Q: A lone tryptophan marks the site on ecarpholin S, a basic phospholipase A2 homolog from Echis carinatus, and the binder is an antibody Fv.

The target is: SVVELGKMIIQETGKSPFPSYTSYGCFCGGGERGPPLDATDRCCLAHSCCYDTLPDCSPKTDRYKYKRENGEIICENSTSCKKRICECDKAVAVCLRKNLNTYNKKYTYYPNFWCKGDIEKC

The starting design is: VH: QVQLVQSGAEVKKPGSSVKVSCKASGGSFDDSLISWVRQAPGQGLEYLGWIVPIYGYAKYNEKFKGRVTITADKSTSTAYMELSSLRSEDTAVYYCARLELEEDTSGEAGYYWGQGTMVTVSS VL: DVVMTQSPLSLPVTLGQPASISCRSSQSLYNFLALSILYWFQQRPGQSPRRLIYKVPDFNSGVPDRFSGSGSGTDFTLKISRVEAEDVGVYYCMQFLHFPRTFGQGTKLEIK

Predicted structure:
């Protein structure tokens, strides 16, 4: 769920999801259009695409368990949905961490209606 | 440390306009979100709108029916709120504020309010 | 507009006793990437509003440990485990998710 995702993001990046990632660029915090602005925005696009592979799951509300071993997120879950949601969330948290060096504060409150073009395809 | 310093109190007649300034120092201005909030005497808080100075993009509470204009001057790190066609019910303290938890705030993490600007509308 | 409803509006409390303030929104405050976005402000007499409690899995910064925030979706609670004299003031909740951003009516905390 968004609870586990929020925890993962702060643990990996040191940044609070709000405001750092809830309206960043074109894809962090929702959004379907335009090219992603940078590597951080691409992480959020990939996360959205990951959730799109789970049409029968409820990623925002379904709670799951995870643990850490040597800093690595380990998805321990009893159902296919919980495990797959956890893996999507792990992927974005790791991606956001890898791209911290190019995080651009000017994109933190990017107006979504400036995101022009076709709906991005996964 | 971040500071928001507002212009001084104003007494205005009905039908006139007021423009309140909010000078930011000690932190990033251009890429932050600057909010305007007011509080009538003995009343609660009411949100007017916000601006993101780097984009010059402002958004307004429709309640004010186009009477409010929010602008920013990046060269002086100053935001402005102008309220036109003043009425007696516009008598209030007007605050600028940064209401989001900011990354990279130096010294003290937190939320920052200006000291407030009293605007009195009377005949 | 999203209506934020606080309860109670007046809260007399004995020093050292707990206090609890409820805030309910007329619409869900869940965000797609982040948790519910709700702020609590304290306004002491004659001062600007100050102090925020950010509820995105309970991340508190610069706020005394006796304050805690909880809740999600539409129902939120601010708790003070032991009220001190410095806690007197009016407490507001505010939502950031929907525009315009809106405040609760305020809860006046007093020592009785």
């Amino acid at each position: 769920s968004v609870v586990e995702l929020g925890k993962m993001i702060i643990q990996e990046t040191g940044k609070s999801p709000f405001p750092s990632y809830t309206s960043y660029g074109c894809f962090c915090g929702g959004g379907e259009r335009g090219p992603p602005l940078d590597a951080t925005d691409r992480c959020c696009l990939a996360h959205s695409c990951c959730y799109d592979t789970l049409p029968d799951c409820s990623p925002k509300t379904d709670r799951y368990k995870y643990k850490r071993e040597n800093g690595e997120i380990i998805c321990e879950n009893s159902t296919s949905c919980k495990k797959r949601i956890c893996e999507c969330d792990k992927a974005v948290a790791v991606c956001l961490r890898k791209n911290l060096n190019t995080y651009n504060k000017k994109y933190t409150y990017y107006p979504n209606f400036w995101c022009k073009g076709d709906i991005e395809k996964c | 440390q971040v500071q928001l310093v507002q212009s001084g109190a104003e007494v205005k007649k009905p039908g006139s306009s007021v423009k309140v300034s909010c000078k930011a120092s000690g932190g990033s201005f251009d890429d932050s979100l600057i909010s305007w909030v007011r509080q009538a005497p003995g009343q609660g808080l009411e949100y007017l709108g916000w601006i993101v100075p780097i984009y010059g993009y402002a958004k307004y509470n429709e309640k004010f029916k186009g009477r409010v204009t929010i602008t920013a001057d990046k060269s002086t790190s100053t935001a402005y709120m102008e309220l036109s066609s003043l009425r007696s019910e516009d008598t209030a303290v007007y605050y600028c504020a940064r209401l989001e938890l900011e990354e990279d705030t130096s010294g003290e993490a937190g939320y920052y309010w200006g000291q407030g600007t009293m605007v009195t509308v009377s005949s | 507009d999203v209506v934020m409803t606080q309860s109670p509006l007046s809260l007399p409390v004995t020093l050292g006793q707990p206090a609890s303030i409820s805030c309910r929104s007329s619409q869900s405050l869940y965000n797609f990437l982040a948790l519910s976005i709700l702020y609590w402000f304290q306004q002491r007499p004659g001062q600007s509003p100050r102090r925020l409690i950010y509820k995105v899995p309970d991340f508190n910064s610069g706020v005394p440990d006796r304050f805690s925030g909880s809740g999600s979706g539409t129902d939120f609670t601010l708790k003070i485990s032991r009220v001190e004299a410095e806690d007197v003031g009016v407490y507001y909740c505010m939502q950031f998710l929907h525009f315009p951003r809106t405040f609760g009516q305020g809860t006046k905390l007093e020592i009785k």

How should I read the comparisons?

A: Every structure and binding outcome here is a computational prediction, with no assay behind it. Each step is compared with the incumbent, the best design so far. Numbering is sequential along each chain. Binder residues carry VH or VL, and unprefixed residues belong to the target.

Q: Would you keep the VL F32T variant or drop it?

A: Either way; predicted binding doesn't shift, so the incumbent stays. In CDR-L1, phenylalanine rests against G29 and Y51, whereas threonine hydrogen-bonds to the G30 backbone and, through its own backbone, to H47. Polar contacts may offset the lost packing.

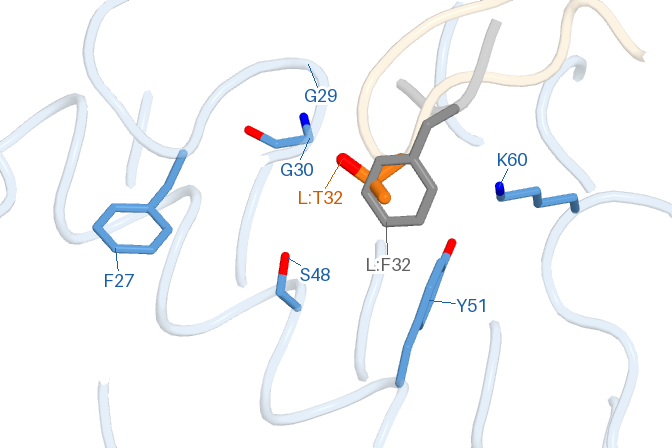
VL F32T near G29, G30 and Y51, with the old side chain gray, the new one orange and target residues blue. The close-ups each come from a single predicted structure, whose polar contacts are dashed; a bond that most other predictions lack is treated as absent in the text.

Q: Is the binder improved by VH Y55M+E100M+E102F with VL L33T?

A: It appears not; predicted binding worsens. In the incumbent, VH Y55 meets Y110, P111, W114 and the K106 backbone, VH E100 meets F18 and Y109, and VL L33 lies against L5, Y21 and C28. VH E102 has no stable partner. The variant cannot be placed reliably, so no single mutation takes the blame.

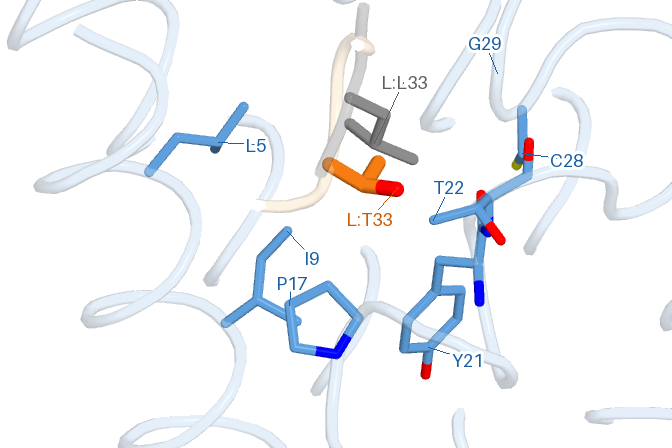
VL L33T near L5, Y21 and C28.

Q: Is binding preserved with VH E100P?

A: No, it's predicted to fall. This CDR-H3 glutamate lies against F18 and Y109. Proline restricts the backbone, which may not suit the loop in its present sequence, but the modelled complex is too uncertain to tell.

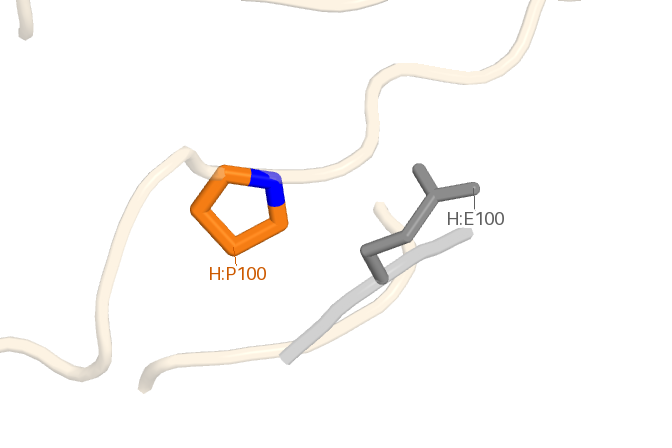
VH E100P, with the old binder laid onto the new pose.

Q: Can VL F59M out-bind the incumbent?

A: No, it falls short in the prediction. The CDR-L2 phenylalanine leans on I10. Flexible methionine may replace a flat ring poorly, though there is no dependable pose to confirm that.

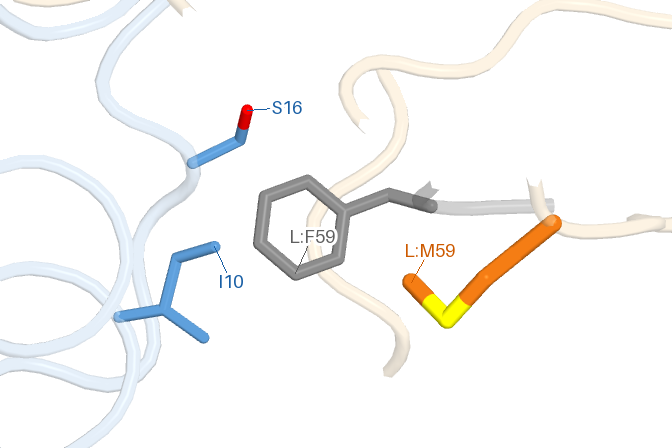
VL F59M near I10 and S16.

Q: What do you predict for target engagement with VL Y54Q?

A: Probably no change. This framework tyrosine only grazes S16 and F18, and glutamine still grazes F18, so the ring seems to contribute little.

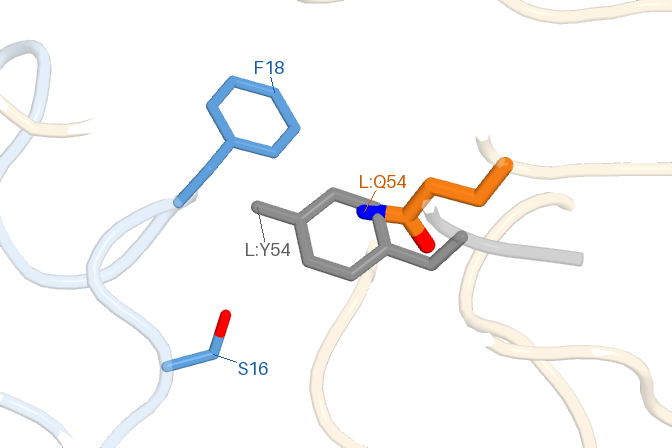
VL Y54Q near S16 and F18.

Q: Is VH S32V+Y55I+Y57V with VL Y39F an improvement over the incumbent?

A: No, it's a predicted setback. VH S32 only brushes Y109, and VL Y39 touches F18, while the two CDR-H2 tyrosines cover Y110, P111, F113 and W114. Smaller aliphatic side chains may cover that patch poorly, but the mutations come together and yield no trustworthy pose.

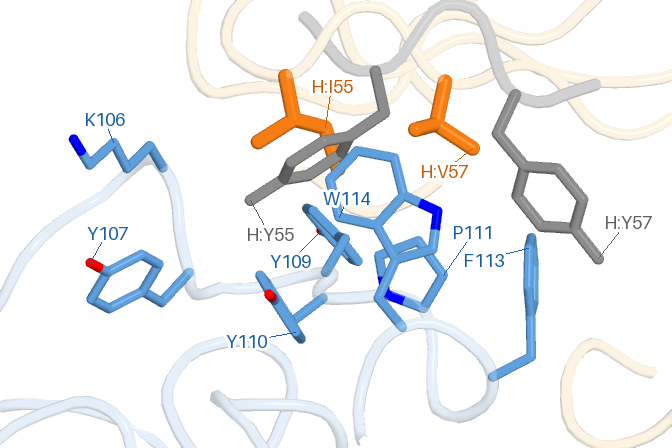
VH Y55I+Y57V near Y110, P111, F113 and W114.

Q: Would you keep or drop VH D31W?

A: Either way; computed binding is about level. In CDR-H1, aspartate lies against K105, and tryptophan reaches K106 as well. VH I54 meanwhile loses K106, so contacts seem largely redistributed.

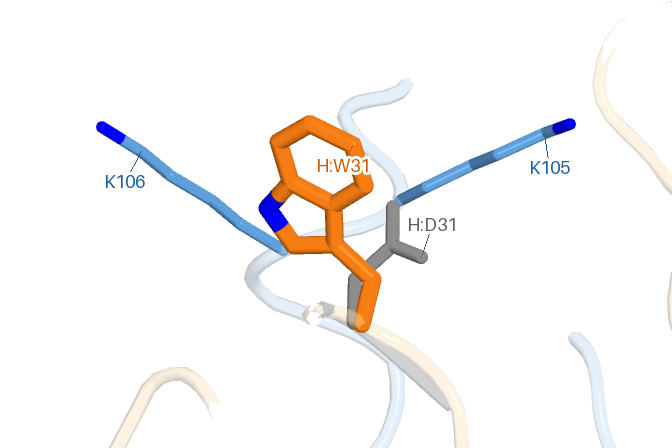
VH D31W beside K105 and K106.

Q: Is the binder improved by VH E103W?

A: It appears not; the prediction hardly moves. The CDR-H3 glutamate's hydrogen bond to S20 goes, and tryptophan merely skims I10, G14 and S16. The pose shifts, adding a salt bridge between VH D31 and K105 that may help compensate.

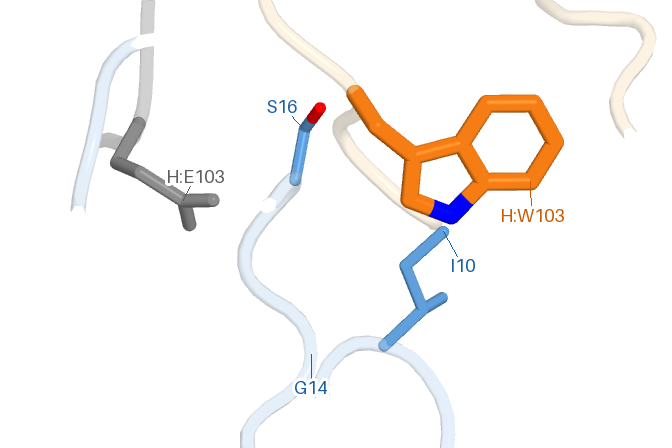
VH E103W near I10, G14 and S16, with the old binder laid onto the new pose.

Q: Is binding preserved with VL Y39I?

A: Yes, essentially preserved in the model. The CDR-L1 tyrosine touches F18, while isoleucine makes no lasting contact. VH L101 picks up F18, perhaps covering the loss.

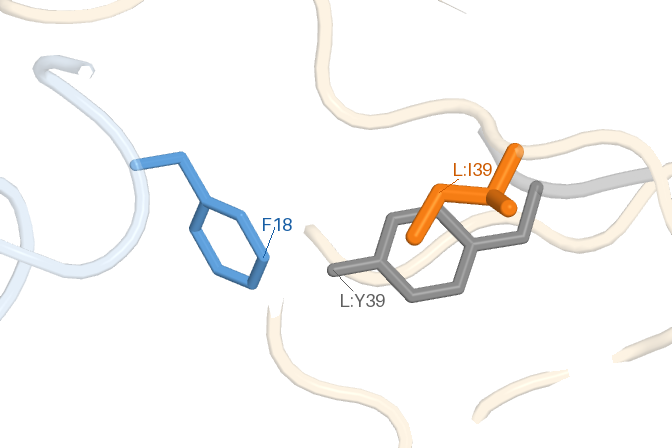
VL Y39I near F18.

Q: Can VH S28I out-bind the incumbent?

A: No, a tie is predicted, and the starting design remains the incumbent. This CDR-H1 serine scarcely reaches K105, and isoleucine finds no regular partner. Although the pose shifts, the position looks peripheral.

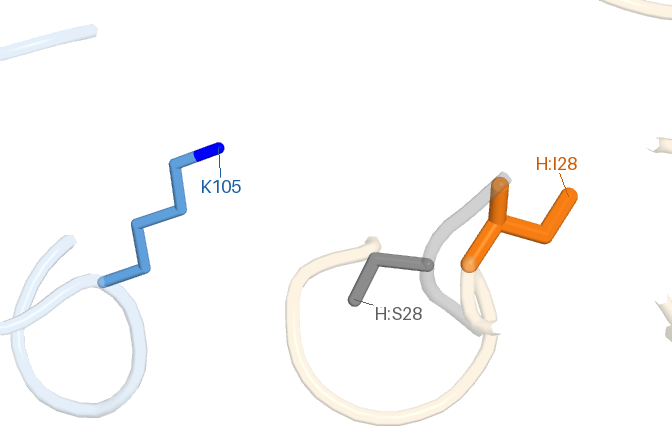
VH S28I near K105.

Q: Predict the consequence of VL N31G for target engagement.

A: Probably stronger engagement, and this variant becomes the incumbent. Asparagine brushes V2 and T22, and glycine only V2, so contacts don't explain the gain. Glycine may let CDR-L1 adopt a more comfortable backbone shape.

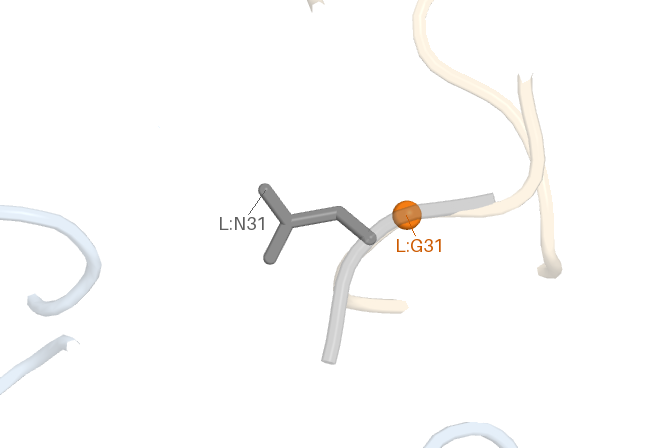
VL N31G, with the old binder laid onto the new pose.

Q: Is VH Y55H+L99Q+E100P+T105V an improvement over the incumbent?

A: Yes, a large predicted improvement, and all four mutations carry forward. VH Y55 bonds to the K106 backbone and rests on Y110, P111 and W114; histidine keeps W114 and instead hydrogen-bonds to the backbones of T108 and Y109. Two previously unengaged CDR-H3 positions join in. VH Q99 hydrogen-bonds to Y109, and VH V105 nestles against I10 and G14, pairing backbones with the latter.

VH P100 only skims P19, where glutamate lies against P19 and Y109. Since proline alone is unfavorable earlier, its companions or the shifted pose may accommodate it. No mutation can be credited separately.

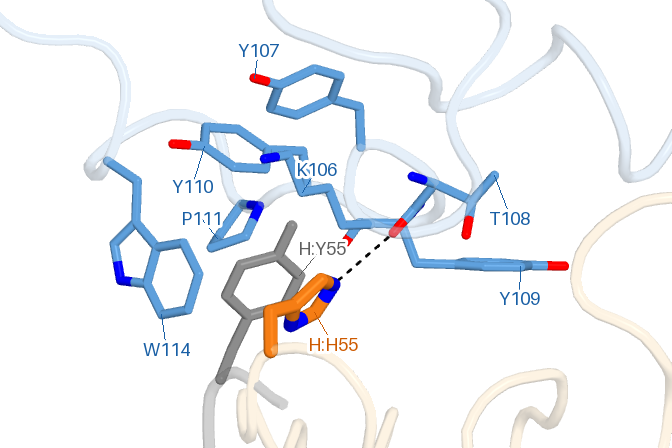
VH Y55H near K106, T108, Y109 and W114.

Q: Would you keep or drop VH V52N+H55Y+L101T with VL Y30W?

A: Drop it; predicted binding suffers badly. VH V52N trades packing against Y109 for a bond to its backbone. VH H55Y restores the earlier tyrosine contacts at the cost of the T108 and Y109 backbone bonds. VH L101T turns packing against T108 into hydrogen bonding, and VL Y30W moves from T61 to V3. New polar bonds may not repay the lost nonpolar fit, though the causes are entangled.

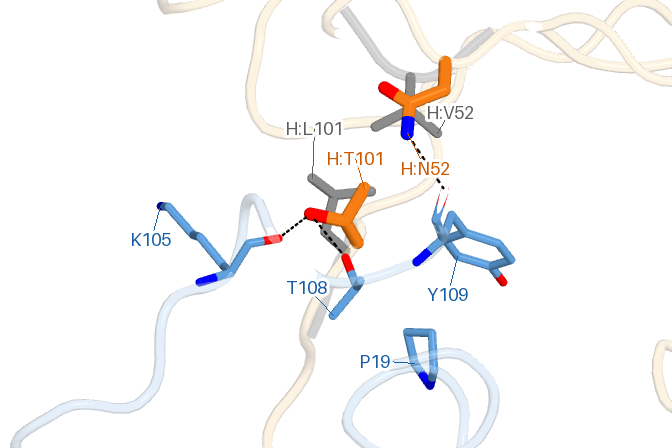
VH L101T+V52N near K105, T108 and Y109.

Q: Is the binder improved by VL F96L?

A: It appears so, slightly, in the prediction, and leucine is carried forward. Both side chains at this CDR-L3 position sit against F18. VL I37 regains F18 while VL L33 loses P17, so the smaller residue may let its neighbors settle around the target's ring.

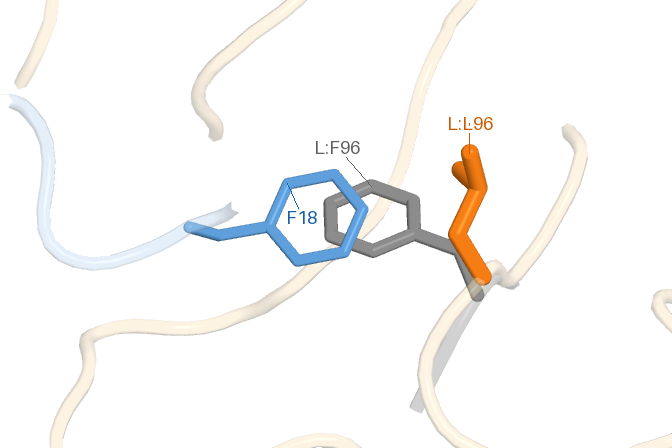
VL F96L beside F18.

Q: Is binding preserved with VH Q99V+E102F and VL A34V+I37L?

A: No, computed binding is reduced. VH Q99V loses the hydrogen bond to Y109. VH E102F keeps packing against S20, Y103 and K105 but forfeits salt bridges to K15 and K105. VL A34V turns glancing contacts into packing against V3, and VL I37L retains F18. The polar losses are plausible causes, though neither is isolated.

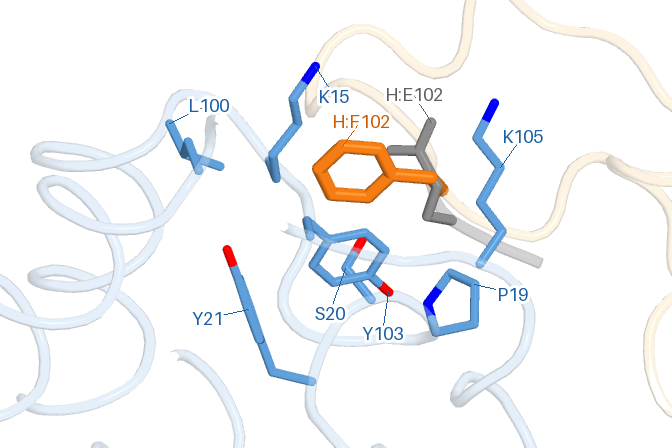
VH E102F among K15, S20, Y103 and K105.

Q: Can VL F32K out-bind the incumbent?

A: No, it ties in the model. Lysine keeps phenylalanine's contact with G29 and adds a hydrogen bond to S48. That bond may merely replace one with water.

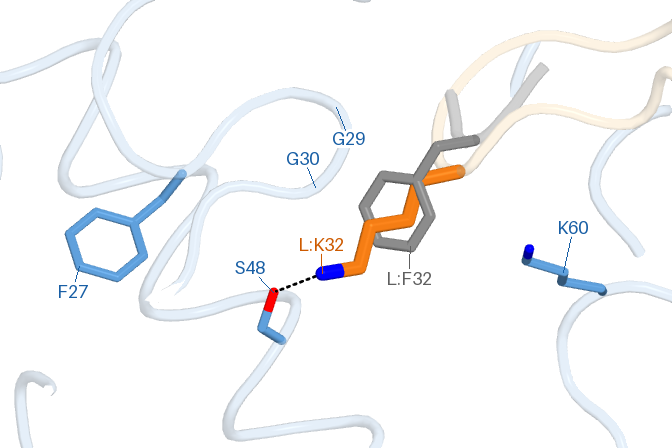
VL F32K near G29 and S48.

Q: What do you predict for target engagement with VH L101H?

A: Probably much weaker engagement. The CDR-H3 leucine fits against T108 and Y109. Histidine hydrogen-bonds to T108 and the K105 backbone but leaves Y109, and VH W50 loses Y109 too. As a single mutation, this suggests that nonpolar packing around Y109 is worth more than the added bonds.

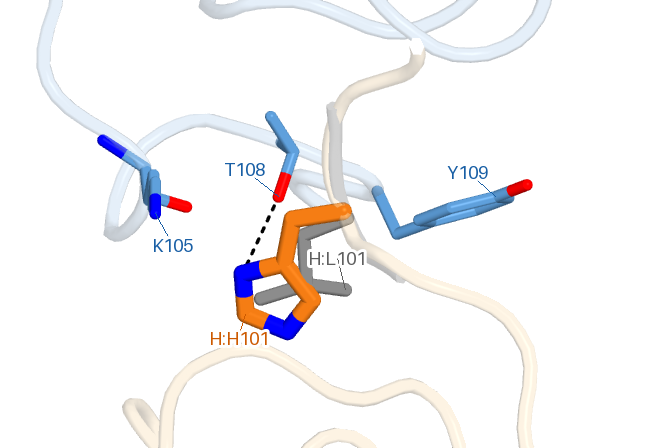
VH L101H near K105, T108 and Y109.

Q: Is VH L33M+P100I with VL A34Q+L35M an improvement over the incumbent?

A: No, it's a large predicted setback. VH L33M retains Y109, and VH P100I and VL A34Q make only glancing contacts before and after. VL L35M loses V3. Elsewhere, VH H55 and VH Q99 both lose their hydrogen bonds with Y109, so the damage may be partly indirect.

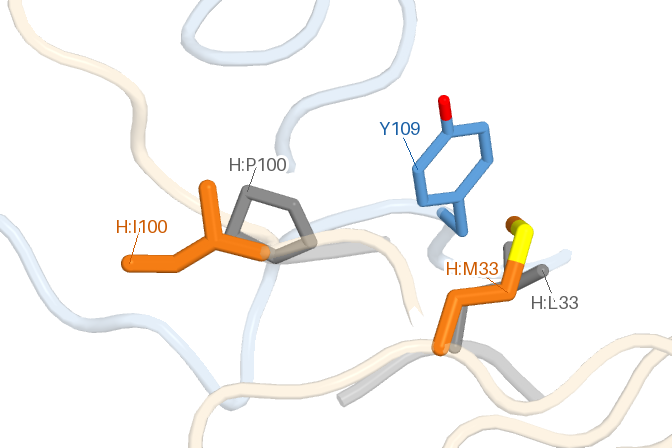
VH L33M+P100I near Y109.

Q: Would you keep or drop VH Y57F+V105F with VL F32H+I37M?

A: Either way; expected binding holds level, and the incumbent stays. VH Y57F keeps P111, F113 and W114, suggesting the hydroxyl is dispensable. VH V105F keeps I10 and the G14 backbone bond, VL F32H keeps G29, and VL I37M keeps F18. VH E102 loses its salt bridge to K105 without an evident net cost.

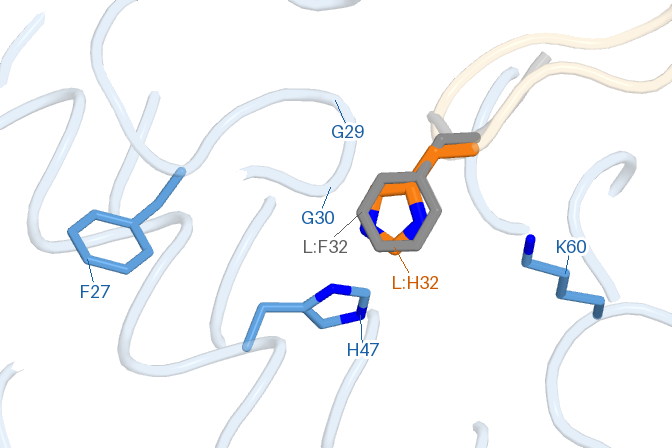
VL F32H near G29, G30 and H47.

Q: Which design ranks highest overall?

A: The one carrying VH Y55H+L99Q+E100P+T105V and VL N31G+F96L. Its predicted binding is far better than the starting design's, and its interface is modelled with confidence.

Its sequence is: VH: QVQLVQSGAEVKKPGSSVKVSCKASGGSFDDSLISWVRQAPGQGLEYLGWIVPIHGYAKYNEKFKGRVTITADKSTSTAYMELSSLRSEDTAVYYCARQPLEEDVSGEAGYYWGQGTMVTVSS VL: DVVMTQSPLSLPVTLGQPASISCRSSQSLYGFLALSILYWFQQRPGQSPRRLIYKVPDFNSGVPDRFSGSGSGTDFTLKISRVEAEDVGVYYCMQLLHFPRTFGQGTKLEIK

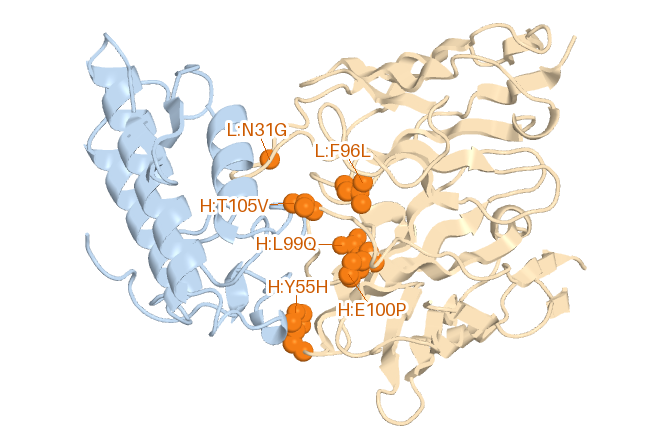
The whole final complex, with the target pale blue, the binder pale orange and side chains that differ from the start as orange spheres.

Q: What does this target want from a binder?

A: The predictions favor surrounding Y109 with nonpolar side chains, namely VH L33, VH W50, VH V52 and especially VH L101, backed by hydrogen bonds from VH H55, VH Q99 and VL R101. They also favor an aromatic ring at VH 57 over P111, F113 and W114, and an acid at VH 102 between K15 and K105. A hydrophobic residue at VH 105 meets I10 while its backbone pairs with G14. Much of this rests on grouped mutations.

On the light chain, they favor hydrophobic residues at VL 37 and VL 96 against F18, with leucine slightly ahead at the latter, and glycine at VL 31. VL 32 accepts varied chemistry.

They argue against polar replacements at VH 101, methionine at VL 59, and combinations that strip the CDR-H2 rings or disturb the bonds to Y109. An extra hydrogen bond appears a poor trade when it costs the packing around that tyrosine.